# Side-chain preferences at an antibody interface with DnaJ

The starting design was an antibody Fv directed at a sequence from the molecular chaperone DnaJ of Bacillaceae.

Target: MGICRDCFDGKIYDEHHQQYENLDREIIRLTEVSHFSYEEAFKRAIRLYPAVKNCPECNGTGKIGD

Starting design: VH: QVQLQQPGSELVRPGASVKLSCKASGYDVDPYAMHWVKQRPGQGLEWIGNIDLRLGDANYNEKFKRKATLTVDTSSNTAYMELSSLTSEDSAVYFCTVYGPRYWGQGTSVTVSS VL: DVVMTQTPLSLPVSLGDQASISCRSSQSVDPRLGFFPLHWYLQKPGQSPKLLIYKRKLRFSGVPDRFSGSGSGTDFTLKISRVEAEDLGVYFCSQKLTPSTTFGGGTKLEIK

Backbone model:
């Protein structure tokens, strides 16, 4: 059982979500202005703009099993 | 639609300085920072640094820290990069970019020639 | 600093071929963040780079669906399912770390 490397804890961007552009802009702001790492920016931004969906590779689990 | 306006070319002498401009317009959302990228002929792309378009805080690639100085005129959304003590190694196309980078200017070709 | 290594340096193709371009990062990103800021660009002669794929696999506006990105960890791939004449040029990958961006050395896609 391993970590799914196509997602973050089972989630990927949902580019068709109405908040996708807000999520994307917040990540840019946090990384470019506030100097957060990409991981920390993603964690913070999805709390405001949850434009994410379940990863199809792991079906939302974040894990890949044998 | 975002546009980044850069002058087309600059011809300069060794040892001189040059100040390149990049004006951002046509965006719905403040781009936050302007990035600068160097491309020597037939070579890859090197990130030089960025500057916050509102606050003027700059970050530099250590390789360019003593070569480039980034400034901004916040009233016109125009960023500037000054390259100092020019040598032939500085002959390149210099691009500005925004949004991480998604949009690129057309580049300014700097030629350092004696 | 992070080094991005692209292979091949030159990729000769016939129109209609599938093409595959690799990008390897010297620094692994958190494995739980499967869509890091890895981007793909096409630069035609005399032009600026144009964004094709961002966040590893999202197509930028106006980019045809024959372009796809994949990969994780340190190894990433751009695929073109059927090469057209407009696809010829030099392809770059990039990885954005805060605040810096690192670029691969480029892959020239050209006619056999």
């Amino acid at each position: 059982m391993g970590i799914c490397r196509d997602c973050f804890d089972g989630k990927i961007y949902d580019e068709h979500h109405q908040q996708y552009e807000n999520l994307d802009r917040e990540i840019i702001r946090l990384t470019e202005v506030s100097h957060f790492s990409y991981e920390e920016a993603f964690k913070r931004a999805i709390r405001l703009y949850p434009a994410v969906k379940n990863c199809p590779e792991c079906n939302g689990t974040g894990k890949i099993g044998d | 639609q975002v546009q980044l306006q850069q002058p087309g070319s600059e011809l300069v002498r060794p040892g001189a300085s040059v100040k390149l401009s990049c004006k951002a317009s046509g965006y719905d959302v403040d781009p936050y920072a302007m990035h600068w990228v160097k491309q020597r002929p037939g070579q890859g792309l090197e990130w030089i640094g960025n500057i916050d378009l509102r606050l003027g805080d700059a970050n530099y690639n250590e390789k360019f820290k003593r070569k480039a100085t980034l400034t901004v005129d916040t009233s016109s959304n125009t960023a500037y990069m000054e390259l100092s003590s020019l040598t032939s190694e500085d002959s390149a196309v210099y691009f500005c970019t925004v949004y991480g980078p998604r949009y690129w200017g057309q580049g300014t070709s700097v030629t350092v020639s004696s | 600093d992070v080094v991005m290594t692209q292979t091949p340096l030159s990729l000769p193709v016939s129109l209609g071929d599938q093409a595959s371009i690799s990008c390897r990062s010297s620094q692994s990103v958190d494995p739980r963040l499967g869509f890091f800021p890895l981007h793909w660009y096409l630069q035609k002669p005399g032009q600026s780079p144009k964004l094709l794929i961002y966040k590893r696999k999202l197509r930028f506006s106006g980019v045809p669906d024959r372009f796809s990105g994949s990969g994780s960890g340190t190894d990433f791939t751009l695929k073109i399912s059927r090469v057209e004449a407009e696809d010829l040029g030099v392809y770059f990958c990039s990885q954005k770390l805060t605040p810096s961006t690192t670029f691969g050395g480029g892959t020239k896609l050209e006619i056999k």

Numbering is sequential along each chain. Antibody residues carry the label VH or VL, and unlabelled residues belong to the target.

VH lay along a target helix, touching D24, R25, R29, E32 and V33. CDR-L1 covered I3, R5, C7, F8, I12 and Y13 and reached the helical residues Y38 and E39, while VL K55 and VL K96 formed salt bridges with D24 and E32, respectively.

All structures and effects reported here are model predictions, plausible but untested by experiment. Each design was built from and compared with the best so far, called the reference.

## 1. VL position 56

R was changed to V at VL position 56 in CDR-L2, where arginine had formed a salt bridge with D6 and a hydrogen bond to the R5 backbone. Predicted affinity was essentially unchanged, and the reference stood. Valine made no lasting contact, suggesting that these polar interactions barely repaid the cost of displacing water.

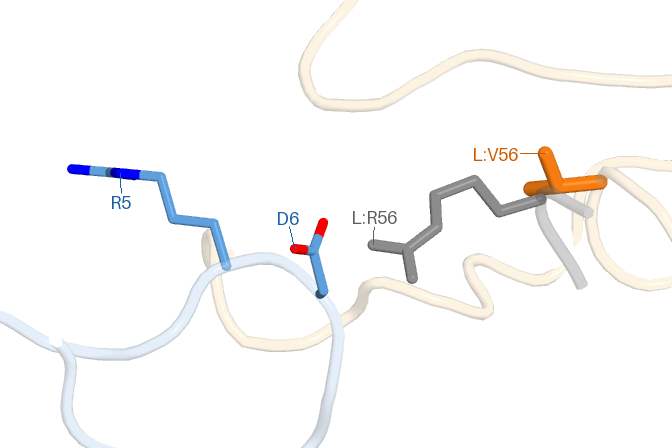
R to V at VL position 56 near R5 and D6, with the old side chain gray, the new one orange and target residues blue. The close-ups each come from a single predicted structure, whose polar contacts are dashed; the text goes by what most predictions agree on, which may be fewer bonds.

## 2. VH position 32

In CDR-H1, VH Y32 had rested against R29 and V33. With Y to S at this position, the design ranked level and was not adopted. Serine still touched R29 and hydrogen-bonded to E32, while a shift in pose brought VH D52 onto V33. These gains may have offset the missing ring.

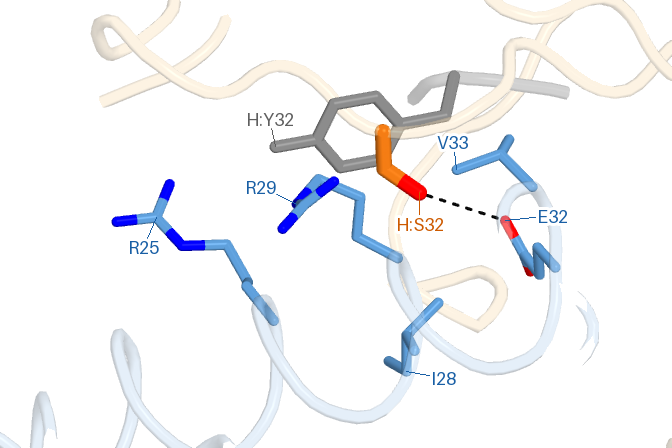
Y to S at VH position 32, with R25, I28, R29, E32 and V33.

## 3. VL position 36

F to L at VL position 36 replaced a CDR-L1 ring that had only grazed Y38. The substitution was predicted to stabilize the complex and entered the reference. Leucine nestled against Y13, Y38 and F42, although VL F35 and VL L58 lost touch with Y13. The smaller, branched side chain probably fitted this aromatic patch more easily.

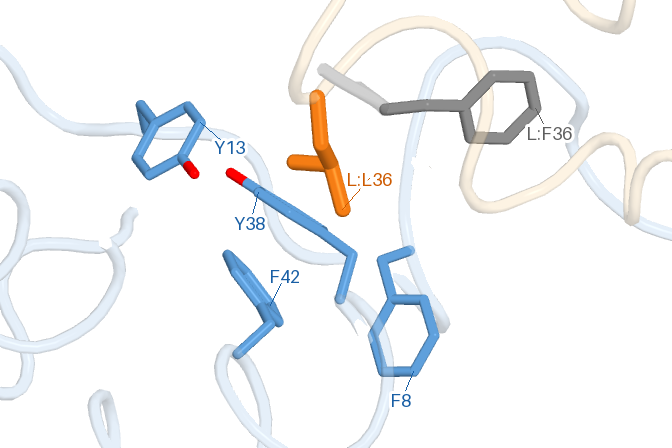
F to L at VL position 36, with F8, Y13, Y38 and F42.

## 4. VH positions 32 and 99, VL position 31

This design combined Y to F at VH position 32, Y to N at VH position 99 in CDR-H3, and P to Y at VL position 31. Previously, VH Y32 had covered I28, R29 and V33, VH Y99 had brushed R25, and VL P31 had touched R5.

It ranked lower and was discarded. In a shifted pose, VH F32 met R25 and R29, VH N99 skimmed I28, and VL Y31 lay on I3. VH A33 lost its backbone hydrogen bond to E32. Poorer seating on the helix was plausible, but no single substitution could be blamed.

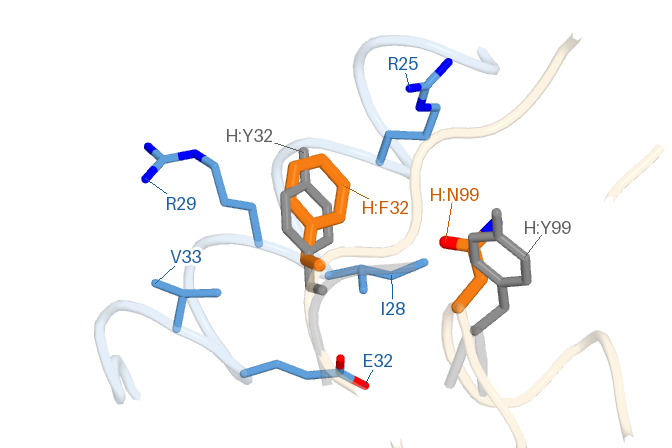
Y to F at VH position 32 and Y to N at VH position 99, with R25, I28, R29, E32 and V33.

## 5. VH position 32

Y to G at VH position 32 removed the side chain lying across I28, R29 and V33. Predicted affinity was lower, so tyrosine stayed. Glycine scarcely reached V33, the pose moved, and VH A33 no longer bonded to E32. Unlike serine, glycine offered neither contact with R29 nor a hydroxyl for E32, and it may also have loosened the loop.

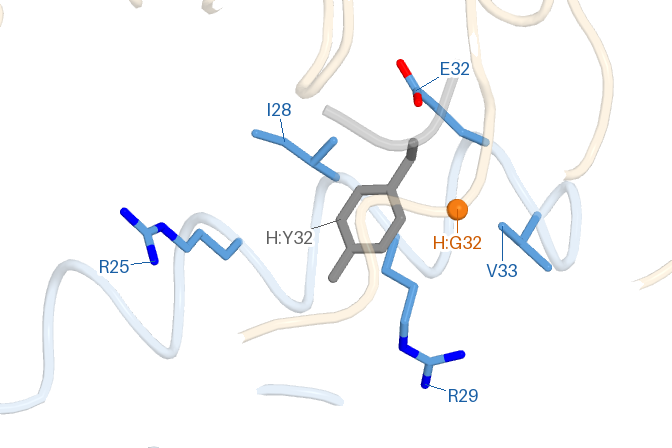
Y to G at VH position 32, with R25, I28, R29, E32 and V33.

## 6. VL position 37

P was changed to M at VL position 37, a CDR-L1 site in contact with Y38. The ranking held steady and the reference was retained. Methionine leaned on the same ring, apparently exchanging one nonpolar contact for a comparable one.

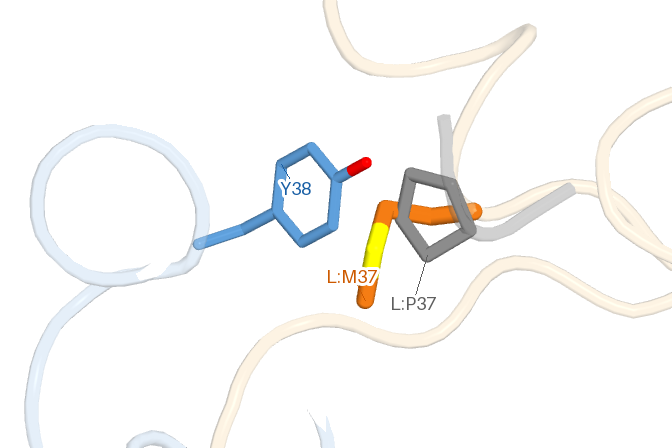
P to M at VL position 37, with Y38.

## 7. VH positions 99 and 100, VL position 96

Y to K at VH position 99 and G to S at VH position 100 accompanied K to R at VL position 96 in CDR-L3. The old VH residues had lightly touched R25 and E32, respectively, and VL K96 had paired with E32.

The design ranked lower and was dropped. Its placement was too uncertain for contacts to be assigned. Repulsion between VH K99 and R25, or crowding around E32, remained conjectures.

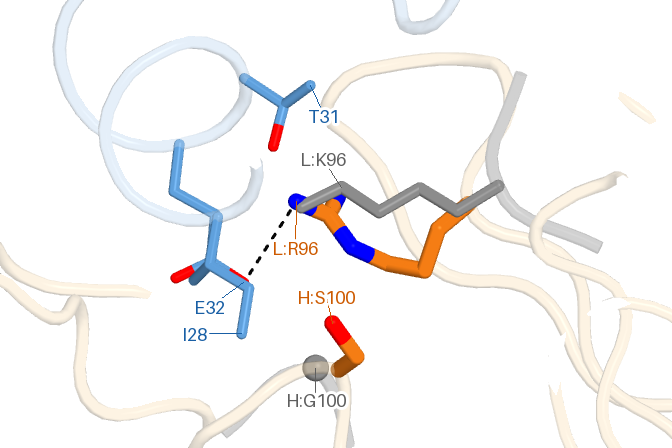
K to R at VL position 96 and G to S at VH position 100, with I28, T31 and E32.

## 8. VH position 102, VL positions 32 and 34

R to Y at VH position 102 was combined with R to Y at VL position 32 and G to I at VL position 34. VH R102, in CDR-H3, had formed a salt bridge with D24. In CDR-L1, VL R32 had lain on I3 and F8 and paired with D9 and E39, while VL G34 had no stable partner.

Predicted affinity was far higher, and this design became the reference. VH Y102 hydrogen-bonded to D24 and packed against it and I28. VL Y32 kept I3 and F8, and VL I34 settled among C7, I12, Y13 and F42. With the pose altered, the backbones of VL P31 and VL L33 bonded to R5. Burial of nonpolar surface probably outweighed the lost salt bridges, although the individual contributions were not separated.

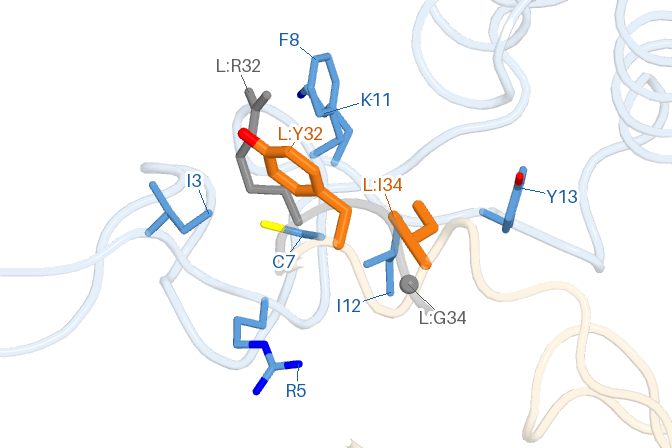
R to Y at VL position 32 and G to I at VL position 34, with I3, R5, C7, F8, K11, I12 and Y13.

## 9. VL position 31

P to E at VL position 31 altered a residue whose backbone had hydrogen-bonded to R5. Predicted stability was similar, and proline was kept. Glutamate preserved the bond without forming a salt bridge, suggesting that the main chain mattered most here.

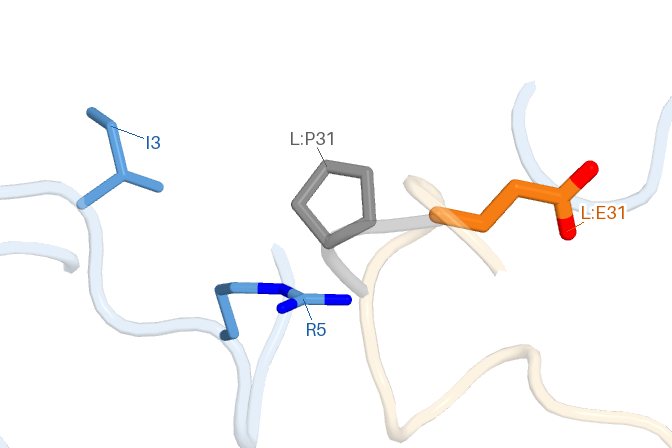
P to E at VL position 31, with I3 and R5.

## 10. VH position 99, VL position 54

Y to L at VH position 99 was paired with Y to F at VL position 54, in the framework. VH Y99 had rested on R25, and VL Y54 had both packed against and hydrogen-bonded to Y20.

Together they were predicted to destabilize the complex, and neither was kept. VH L99 only brushed R25 and I28. VL F54 still touched Y20 but lacked the bonding hydroxyl, though VL K55 gained a bond to Y20. Either loss could have been responsible.

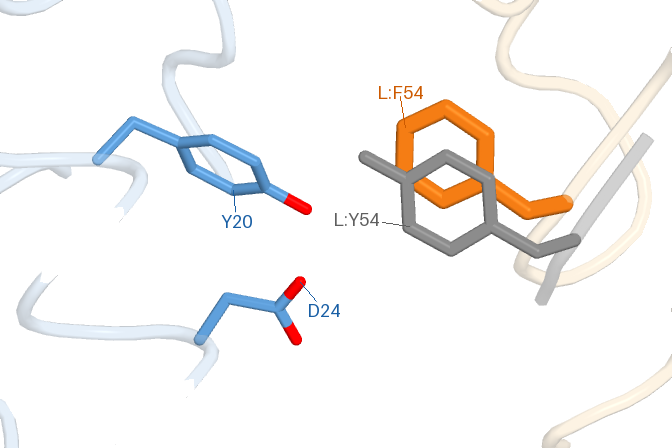
Y to F at VL position 54, with Y20 and D24.

## 11. VL positions 37 and 100

P to M at VL position 37 was joined by S to L at VL position 100 in CDR-L3. Proline had touched Y38, whereas serine had made no consistent target contact.

The design ranked higher and became the reference. VL M37 stayed on Y38, VL L100 remained clear of the target, and VL K55 gained a hydrogen bond to Y20. The contacts did not clearly explain the gain. Methionine alone had been neutral in an earlier reference, so leucine, the pairing or the altered surroundings may have mattered.

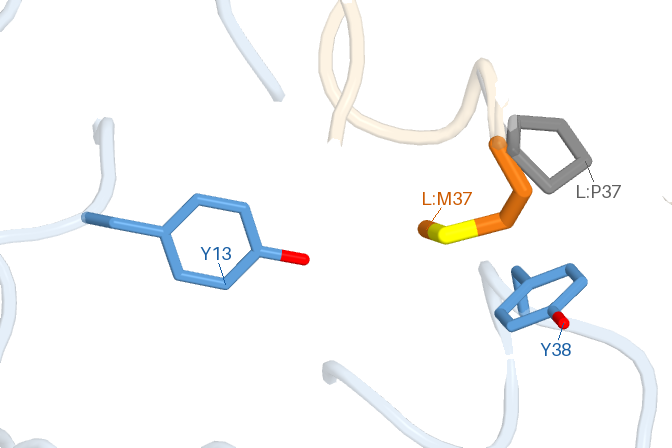
P to M at VL position 37, with Y13 and Y38.

## 12. VH position 99, VL position 54

Y to T at VH position 99 and Y to W at VL position 54 replaced the tyrosines engaging R25 and Y20, respectively. Predicted affinity was far lower, and the reference stood.

VH T99 touched I28 instead of R25, while VL W54 kept a hydrogen bond to Y20 and extended onto D24. VH G100 lost its backbone bond to E32, and VH Y102 left I28. CDR-H3 appeared to have been unsettled, whether by its own lost ring or by the bulkier tryptophan.

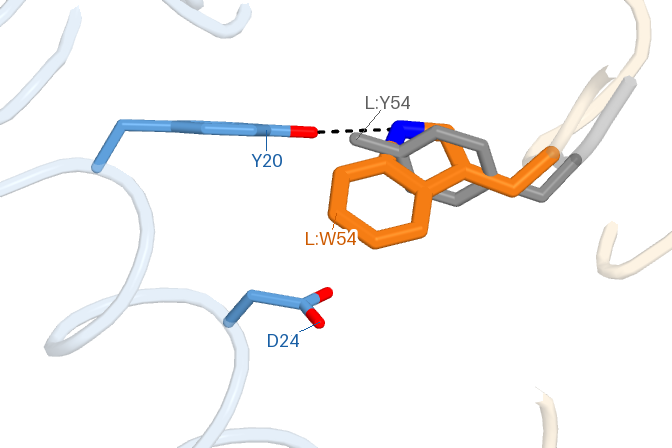
Y to W at VL position 54, with Y20 and D24.

## 13. VL positions 31 and 99

P to E at VL position 31 was combined with P to L at VL position 99 in CDR-L3. The former proline had bonded to R5 through its backbone, and the latter had no regular partner. The design ranked about equally and was set aside. The backbone bond persisted, and VL L99 met H35 only glancingly, probably burying little surface.

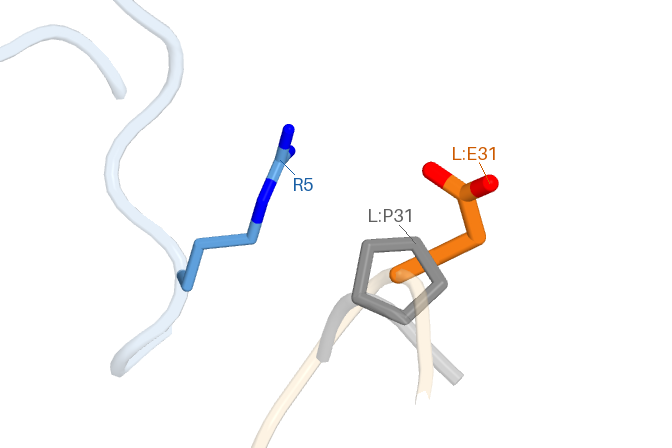
P to E at VL position 31, with R5.

## 14. VL positions 30, 33 and 58

The VL substitutions were D to Q at position 30, L to K at position 33 and L to I at position 58. VL D30 had grazed R5, and VL L33 had lain against R5 with a hydrogen bond between their backbones. In CDR-L2, VL L58 had skimmed Y13, E15 and Y20.

Predicted affinity hardly moved, and none was adopted. VL K33 kept the backbone bond and added a salt bridge with D6, but VH G100 lost its bond to E32. VL Q30 and VL I58 remained marginal, so small gains and losses may have cancelled.

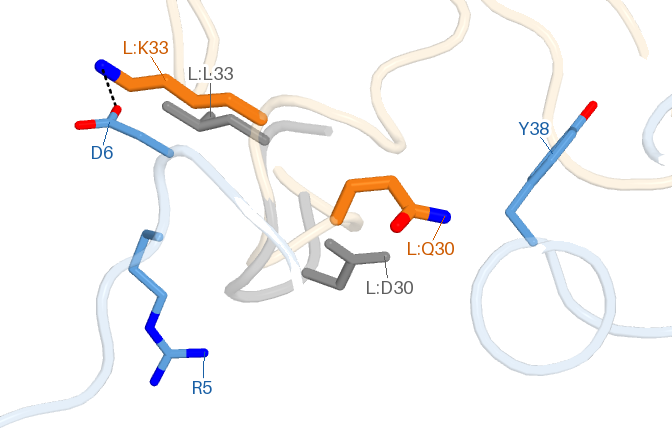
L to K at VL position 33 and D to Q at VL position 30, with R5, D6 and Y38.

## 15. VL position 33

L to K at VL position 33 was made alone, at the site that had both packed on and bonded to R5. The ranking was unchanged, and leucine stayed. Lysine maintained these interactions and paired with D6. As with VL R56, a salt bridge to D6 seemed to be worth little.

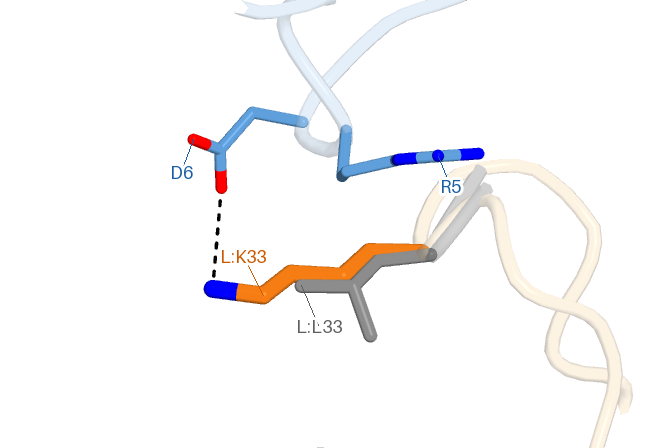
L to K at VL position 33, with R5 and D6.

## 16. VL position 99

P to L at VL position 99 was also made singly, replacing a residue without lasting target contact. Predicted stability was comparable, leaving the reference in place. Leucine grazed H35 and VH D52 lost contact with V33, both apparently minor changes.

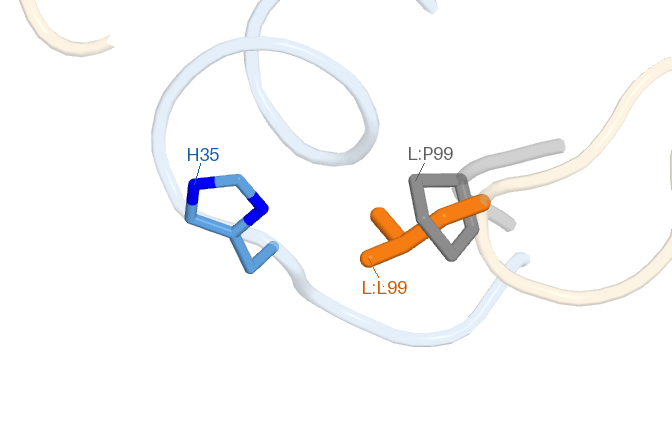
P to L at VL position 99, with H35.

## 17. VL position 30

D to Q at VL position 30 removed an acid that had only just reached R5. The design ranked alongside the reference and was not kept. Glutamine brushed Y38, and VL L33 stopped packing on R5. Neither side chain at position 30 appeared to contribute much.

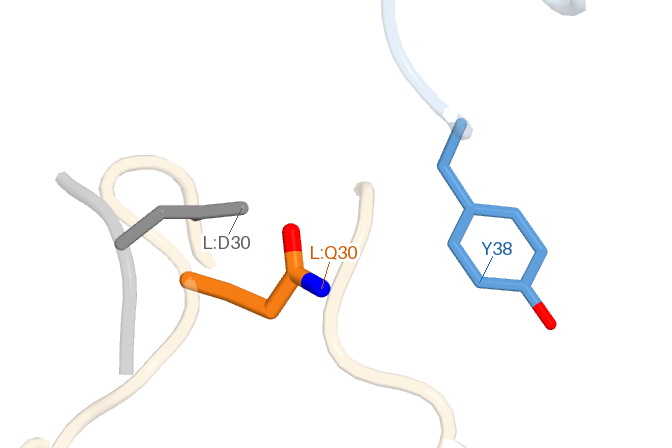
D to Q at VL position 30, with Y38.

## What the predictions favor

Design 11 was the best overall, ranking far higher than the start with a confidently modelled interface. It carried VH Y102 and VL Y32, I34, L36, M37 and L100.

Final design: VH: QVQLQQPGSELVRPGASVKLSCKASGYDVDPYAMHWVKQRPGQGLEWIGNIDLRLGDANYNEKFKRKATLTVDTSSNTAYMELSSLTSEDSAVYFCTVYGPYYWGQGTSVTVSS VL: DVVMTQTPLSLPVSLGDQASISCRSSQSVDPYLIFLMLHWYLQKPGQSPKLLIYKRKLRFSGVPDRFSGSGSGTDFTLKISRVEAEDLGVYFCSQKLTPLTTFGGGTKLEIK

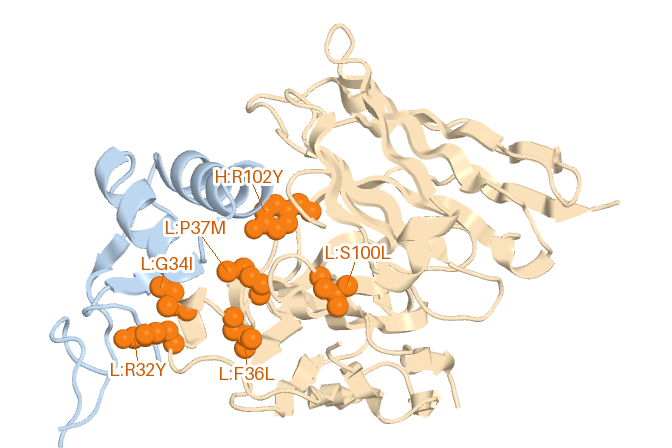
The final complex, with the target pale blue, the binder pale orange and side chains differing from the start as orange spheres.

The predictions favored nonpolar side chains in CDR-L1: an aromatic VL Y32 on I3 and F8, a branched VL I34 against C7, I12, Y13 and F42, and VL F35 over F8, Y38, E39 and F42. Leucine was preferred to phenylalanine at VL position 36, although it was not among the final contacts. VL positions 31 and 33 held R5 through their backbones and tolerated charged side chains.

Along the helix, the favored arrangement placed tyrosines, which can both pack and hydrogen-bond, at VH position 102 against D24 and I28, VH position 99 against R25, and VL position 54 against Y20. E32 was held by VH H35, the VH G100 backbone and VL K96, and D24 also paired with VL K55.

Salt bridges to D6 and light contacts at the rim offered no predicted advantage. The predictions argued against glycine at VH position 32 and against replacing VH Y99 or VL Y54. Every design that changed either of those last tyrosines ranked lower, though neither was ever changed alone.